# Shaping a minibinder against a Psychrobacter hydrolase

The starting design, an 81-residue minibinder, sat on a YqiA/YcfP family alpha/beta fold hydrolase from Psychrobacter.

Target: MITNLGDISKTVSVGSSLGGYFSALVSNHTGCPVLLLNPSTQPHITLQRFSEQPILDDIAENKRLSSQVMHMTAGGWAITGADLQWFADHPLLSVNYPQKTAVWIKKGDELLNPQVSAEFYQQQGAAVTLQTGGDHRFSNFARRLPVVIRTLQQLK

Starting binder: SEADALDDLIDGKVLILNGDTAVLRLPAPRPSDSDETRAEKRAEYREALAVLAEHGVPPDRTISPRRYVRAIRDLGPIDRL

Here is the predicted structure of the unmutated complex.
Amino acid sequence: MITNLGDISKTVSVGSSLGGYFSALVSNHTGCPVLLLNPSTQPHITLQRFSEQPILDDIAENKRLSSQVMHMTAGGWAITGADLQWFADHPLLSVNYPQKTAVWIKKGDELLNPQVSAEFYQQQGAAVTLQTGGDHRFSNFARRLPVVIRTLQQLK
Amino acid sequence: SEADALDDLIDGKVLILNGDTAVLRLPAPRPSDSDETRAEKRAEYREALAVLAEHGVPPDRTISPRRYVRAIRDLGPIDRL
Repeated sequence: MITNLGDISKTVSVGSSLGGYFSALVSNHTGCPVLLLNPSTQPHITLQRFSEQPILDDIAENKRLSSQVMHMTAGGWAITGADLQWFADHPLLSVNYPQKTAVWIKKGDELLNPQVSAEFYQQQGAAVTLQTGGDHRFSNFARRLPVVIRTLQQLK
Repeated sequence: SEADALDDLIDGKVLILNGDTAVLRLPAPRPSDSDETRAEKRAEYREALAVLAEHGVPPDRTISPRRYVRAIRDLGPIDRL
């Protein structure tokens, strides 16, 4: 049982951006209901454009580059070369519990392609809502939080 | 900027609910944020806490962003995958 959150059978989650990729992977393992907001589906591709790593054929050089911080977020999350490799090694290939998965995508997302994620989740059988306008950050999240909670309760 | 875009791609919103407990992480204010954006982020966090309280998660049962990584590890994707 997860010690910080208690009984996993009672857990529901929401994730946006990279958090949506993680939340989908967690849902595939645990079966917990999930609501995904402008989710990343291929972070190894979308984040790679910020990597300047050379083609590596040297084990020592691979170790050094894998520990380098490629980006530090304002919230203090360090993304390393090892993290980028981890994303490449753990592709999101399926949604194991599509009946427990809802996806909300803003067509105005300026950072991720809304059609890529919508097509993936639709092909997997998840409930996808495409909404005209909006932005990547999901700037109306707090106003939508009561609907978010109701949606998660309905997915149980 | 590219750094801001990368921040937005990585540091998204997270809500995890379990009974009367929540993990809530909203993006932190950045040095590049306008005063209006900083105010909006703070207001959003306050509003989210109020909504959670109305839904049975009192503010003292909402786990801070510092515990976000630990909560993700306990659900298993980083440590197990």

Binder helix 1 set L9 and I10 against target L47 and its hydrophobic neighbours. Strand 1 paired with the target strand through backbone hydrogen bonds to target V12, V14 and S16. Helix 2 lay along target A142 to I149, and helix 3 reached target W77 and V26. Residues below are the binder's unless labelled as the target's. All structures and binding outcomes were computational estimates, and none was measured.

## The tail and the two leading helices

I78V/L81Q was predicted to be neutral and was not kept. I78 had only grazed target F22 and W86, and valine rested on target H29 instead. Neither residue at 81 held a steady contact.

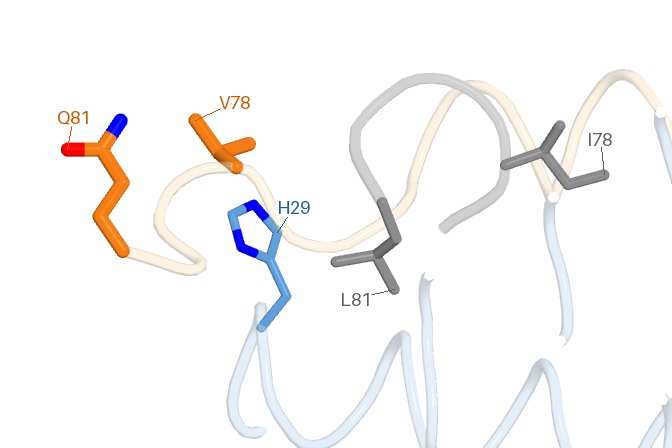
I78V/L81Q near target H29, with old side chains gray (overlaid on the new pose), new ones orange and target residues blue. The close-ups each come from a single predicted structure, whose polar contacts are dashed; the description keeps to bonds found in a majority of the models.

L9K/I10L/A48S/D74M was predicted to be deleterious. Lysine lost leucine's packing on target L47, L111 and L112 and its backbone bond to target L18. L10 retained only target W77. A charge probably suited this oily patch poorly, though the swaps were not separated.

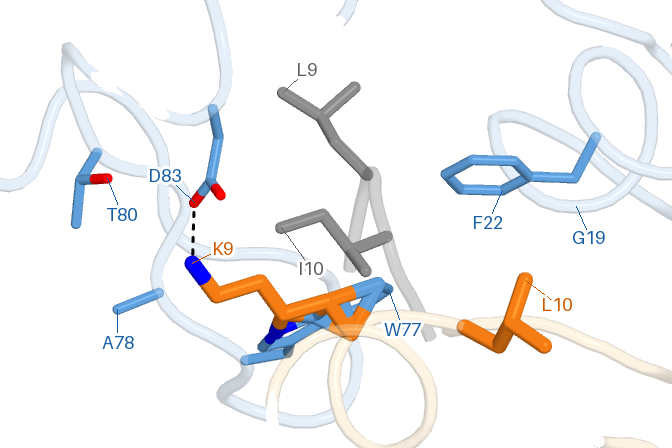
L9K and I10L near target F22 and W77, with the old binder overlaid on the new pose.

A5D/E44D was predicted to be beneficial and became the best design so far. D5 packed on target L111, which alanine had hardly reached. Where E44 had rested on target A142, D44 hydrogen-bonded to the backbone of target F141 and A142. The shorter acid may have been better placed to accept bonds at the start of that helix.

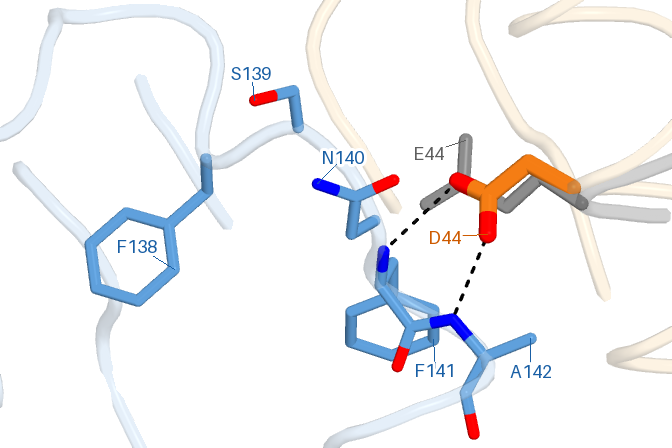
E44D beside target N140, F141 and A142.

## The paired strand and its flanks

D8W/K13H/E47I came out as strongly damaging in the prediction. W8 lost the backbone bond to target S17, and H13 stopped packing on target F138. I47 gained target A142 and R143, but D44 lost its bond to target F141. Bulk at 8 may have unsettled the neighbouring contacts.

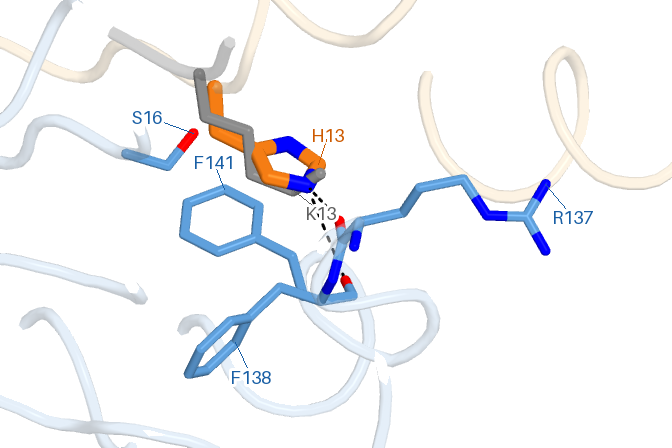
K13H among target S16, R137, F138 and F141.

L17Y/L26M/I78V was predicted to be tolerated, leaving the best design so far unchanged. Y17 preserved the pairing with target V12 and reached target I149, while M26 let go of target F141 and V78 packed more loosely. Gains and losses may have cancelled.

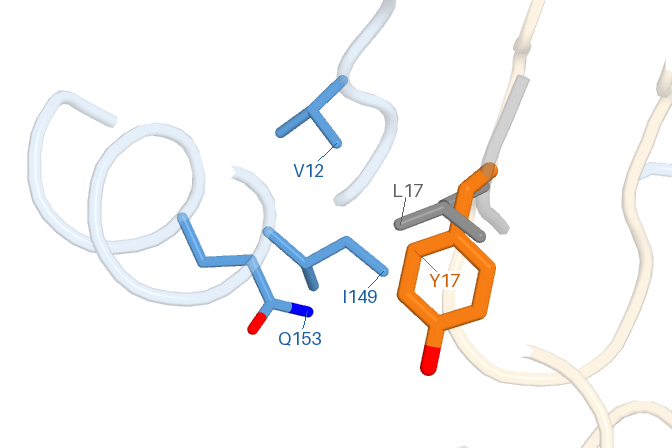
L17Y near target V12, I149 and Q153.

A deleterious effect was predicted for D7E/L9V/D44E. E7 added a bond to target H71, but the smaller V9 lost target T46 and the backbone bond to target S17. E44 gave up the bond to target F141, consistent with aspartate fitting better there.

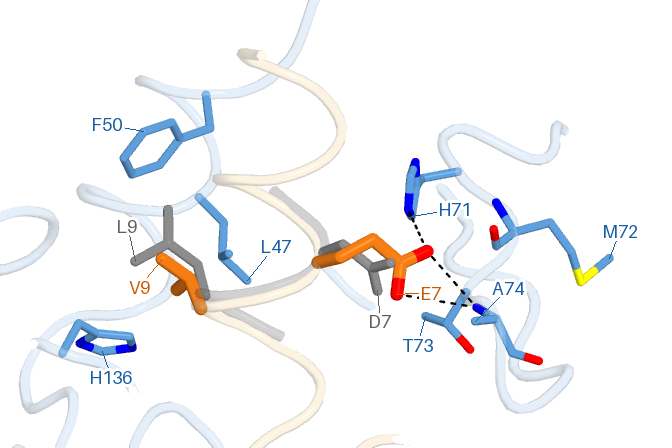
L9V and D7E near target L47, F50, H71 and T73.

D11Q/R30K was predicted to be neutral and was set aside. Q11 kept the bond to the backbone of target G75 and added packing on target T73. K30 leaned on target A74 as arginine had.

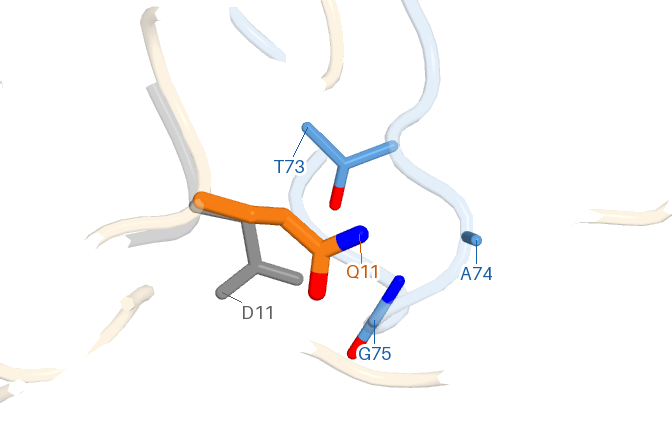
D11Q beside target T73, A74 and G75.

## The outer helices and nearby loops

L26M/E40D/Y68F/D74L was predicted to be advantageous and was carried forward. D40 kept the salt bridge to target R137, adding packing on target S139 and a bond to the backbone of target N140. F68, lacking tyrosine's hydroxyl, settled on hydrophobic target L5 and V26. M26 and L74 made no lasting contact, making 40 and 68 the likelier contributors.

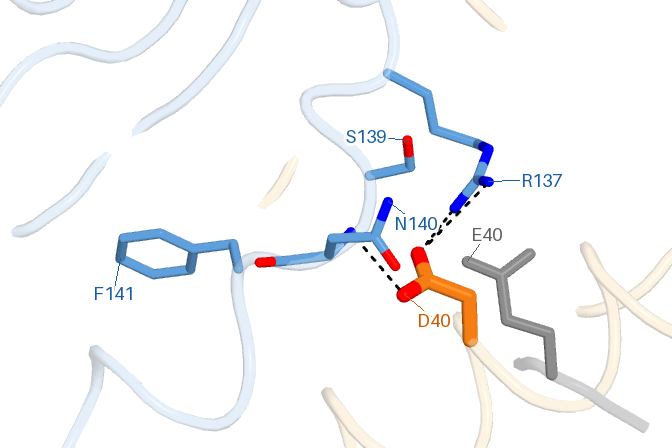
E40D with target R137, S139 and N140.

For E2I/H55F the prediction was neutral, and neither swap was kept. I2 merely brushed target F50. F55 traded a hydrogen bond to target Q153 for packing on target I149, apparently an even exchange.

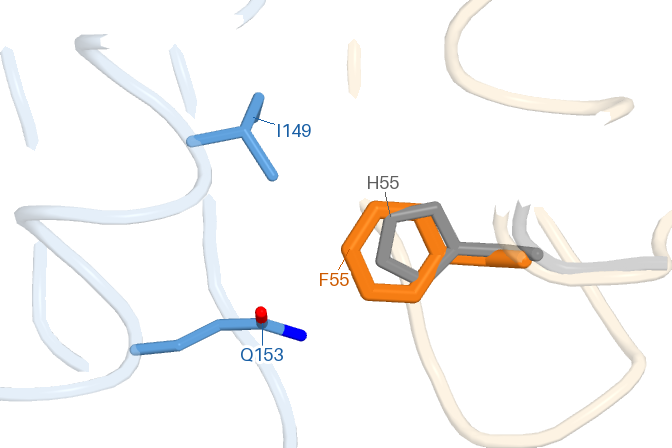
H55F beside target I149 and Q153.

R30E/K41E/P65V/L74M was predicted to be damaging. M74 gained packing on target I2 and T3 and a backbone bond to target L5, but E30 slipped from target A74 and the binder shifted. L9, I10 and K13 each lost packing, which may have outweighed the peripheral gain.

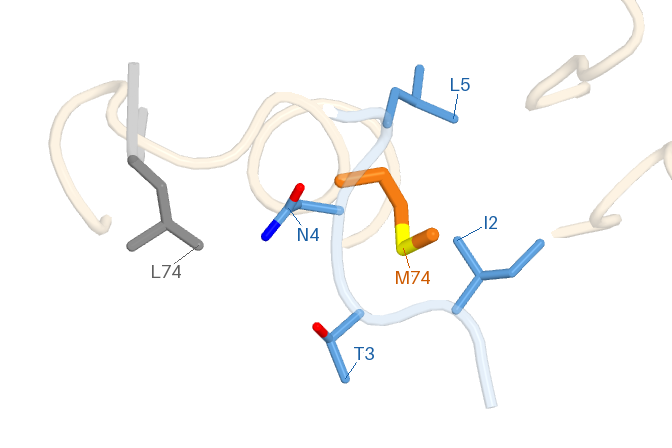
L74M near target I2, T3 and L5, with the old binder overlaid on the new pose.

## Helix 1 and the strand edge

A3V/D8E was predicted to be tolerated but was not adopted. V3, like alanine, scarcely met target H71. E8 kept the backbone bond to target S17 and packed on target L111 and H136, although its charge lay near target E110.

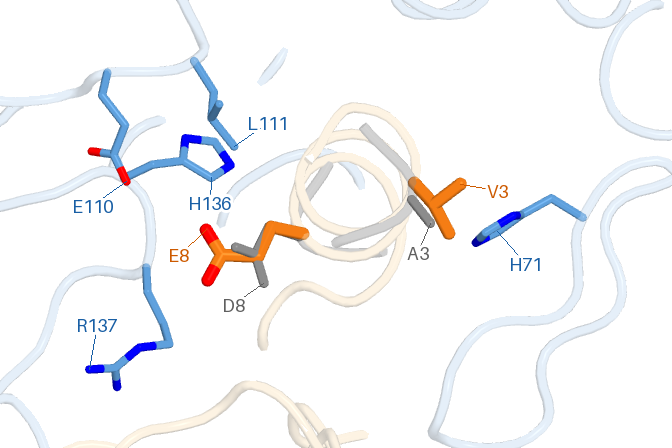
D8E and A3V near target H71, E110, L111 and H136.

D11P/K13E/V14L was predicted to be severely deleterious, and no reliable bound arrangement emerged. K13 had tied target S16 to target R137 and F138, with V14 on target G19. Proline may have distorted the turn into the strand, or glutamate suited the aromatic site poorly, but no contacts could settle this.

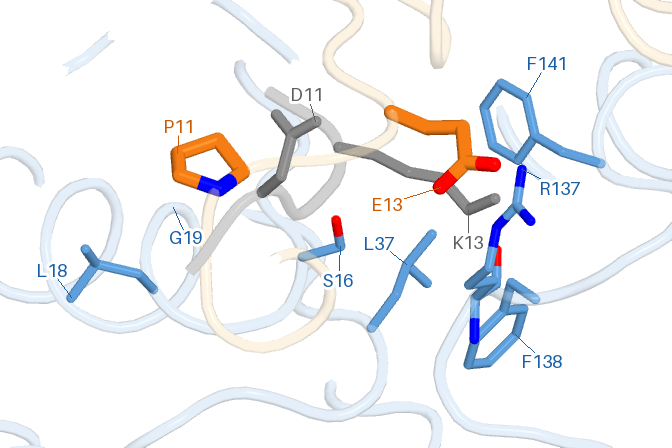
K13E and D11P near target S16, R137, F138 and F141.

The mutant D5E/N18T/T37V/R66K was predicted to be neutral and went no further. T18 replaced asparagine's hydrogen bonds with one to the backbone of target L5. The other swaps preserved their contacts, including the salt bridge from 66 to target D83.

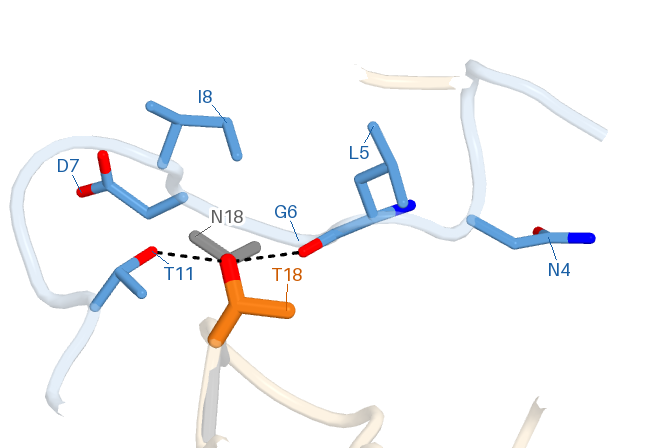
N18T near target L5, G6, D7 and T11.

L9F/I16L/R25M/E47R was predicted to be deleterious. F9 reached target S40 and P43 but left target L111, and D8 lost its backbone bonds to target S17 and H136. L16 moved from target S13 to L5 and T11, and R47 lost target L145 and P146. The ring at 9 may have displaced its neighbour.

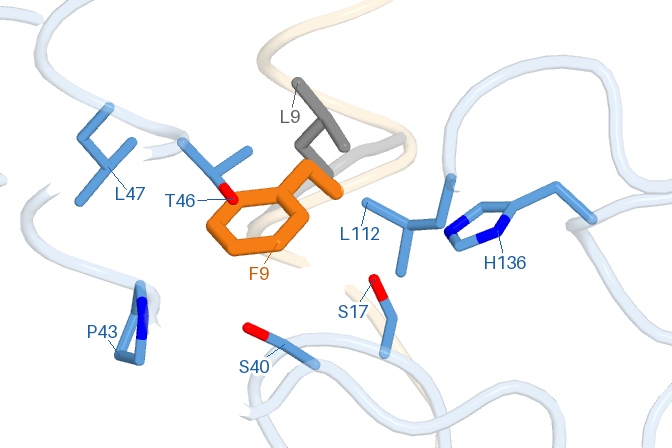
L9F among target S17, P43, L47 and L112.

A large damaging effect was predicted for D7Q/I10V. Q7 still bonded to target H71 but no longer to the backbone of target A74. V10, a carbon short of isoleucine, lost target H71, T73 and W77, suggesting an underfilled pocket.

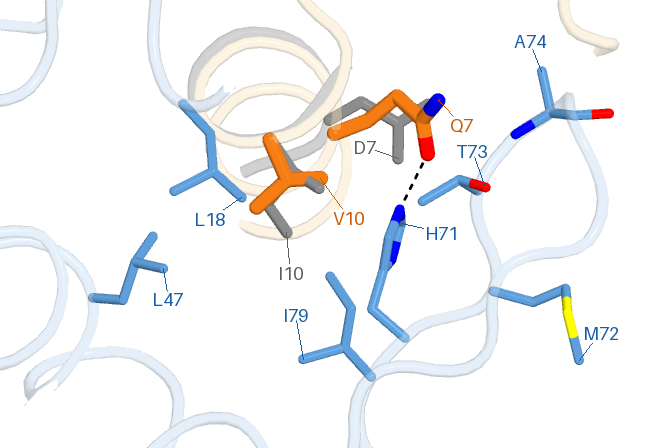
I10V and D7Q near target L47, H71, T73 and A74.

## Strand 1 and the adjoining loops

K13Y/R66V/L74F was predicted to be beneficial and became the best design so far. Y13 kept the pairing with target S16 and packed on target F138 and F141, where a large ring plausibly suited the aromatic surface. V66 gave up the salt bridge to target D83, and F74 reached target I2. The pose shifted, and D8 formed a salt bridge with target R137. No single swap could be credited.

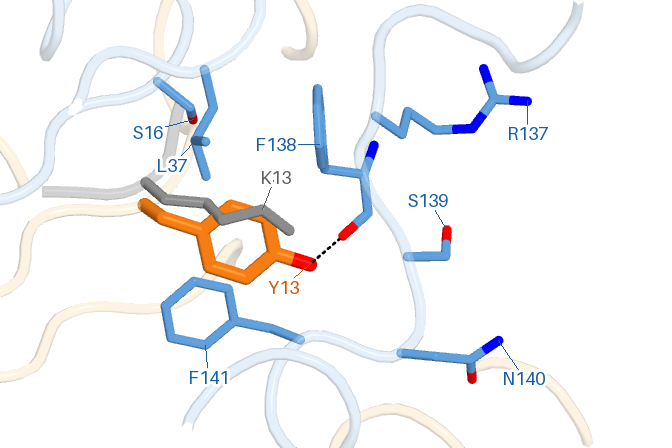
K13Y among target S16, F138 and F141.

I16Y/H55Y was predicted to be damaging. Y16 left target L5 for target S13, S23 and V26, and Y55 kept target I149 but lost P146. D8 lost its salt bridge while D40 gained one, so the contacts did not clearly explain the decline.

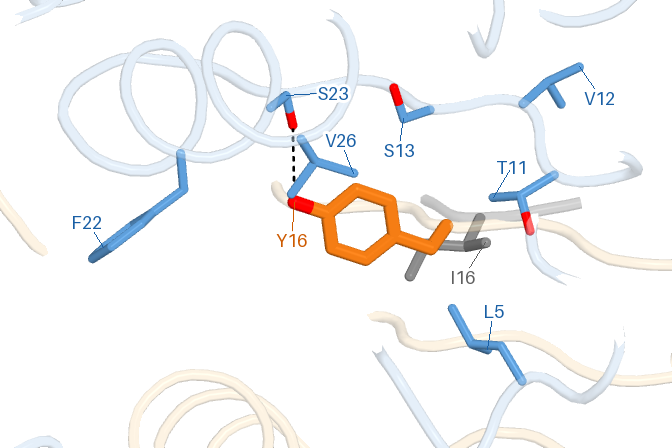
I16Y near target L5, S13, S23 and V26.

G12S/L15Y/I16Y/N18E was predicted to be heavily deleterious. S12 bonded to the backbone of target S16 and G19, Y15 reached target L152, and Y16 moved to target T11. E18 lost target K10 and T11, and the pose shifted. Added bulk along the strand may have unseated the binder.

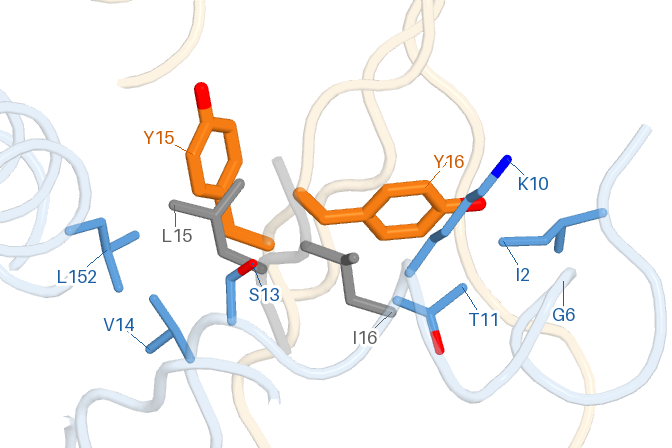
L15Y and I16Y near target T11, V14 and L152.

For M26R/P29A, the predicted effect was strongly damaging. R26 lost methionine's packing on target F141, while position 29 still only skimmed target A74. Earlier mutants had lost that packing without predicted harm, so the new charge or the missing proline was a likelier cause. I10 and Y13 also lost contacts.

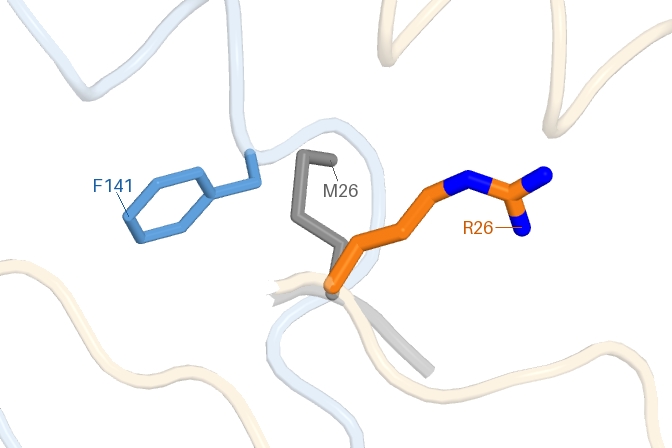
M26R beside target F141.

## What the target wants from a binder

The overall best design carried A5D/K13Y/L26M/E40D/E44D/R66V/Y68F/D74F. It was predicted to bind far better than the start, with a confidently modelled interface.

Final binder: SEADDLDDLIDGYVLILNGDTAVLRMPAPRPSDSDETRADKRADYREALAVLAEHGVPPDRTISPVRFVRAIRFLGPIDRL

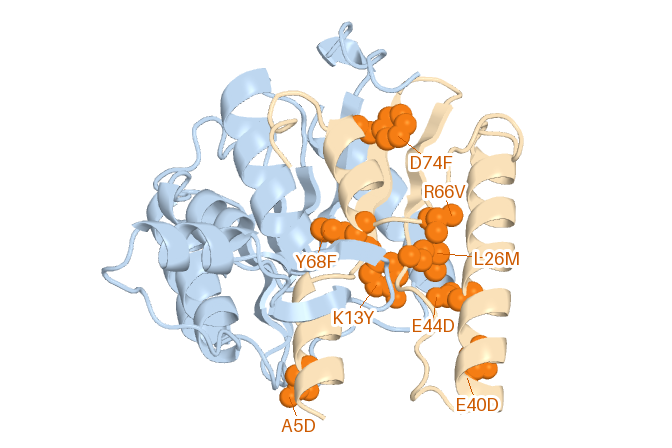
The final complex, with the target pale blue, the binder pale orange and side chains differing from the start as orange spheres.

The predictions favored leucine at 9 and isoleucine at 10, filling the hydrophobic surface around target L18, L47 and W77, with aspartate at 7 and an acid at 8 beside them. They also favored backbone pairing from 13, 15 and 17 to target S16, V14 and V12, with tyrosine or lysine at 13 against target F138 and F141. Short acids at 40 and 44 suited the stretch from target R137 to A142, and phenylalanine at 68 suited target F22 and W77.

The predictions disfavored mutants that replaced 7, 9 or 10, or carried tryptophan at 8, proline at 11, histidine or glutamate at 13, tyrosine at 16 or arginine at 26. Because swaps always came in groups, these preferences remained inferences, and extra contacts alone did not ensure better predicted binding.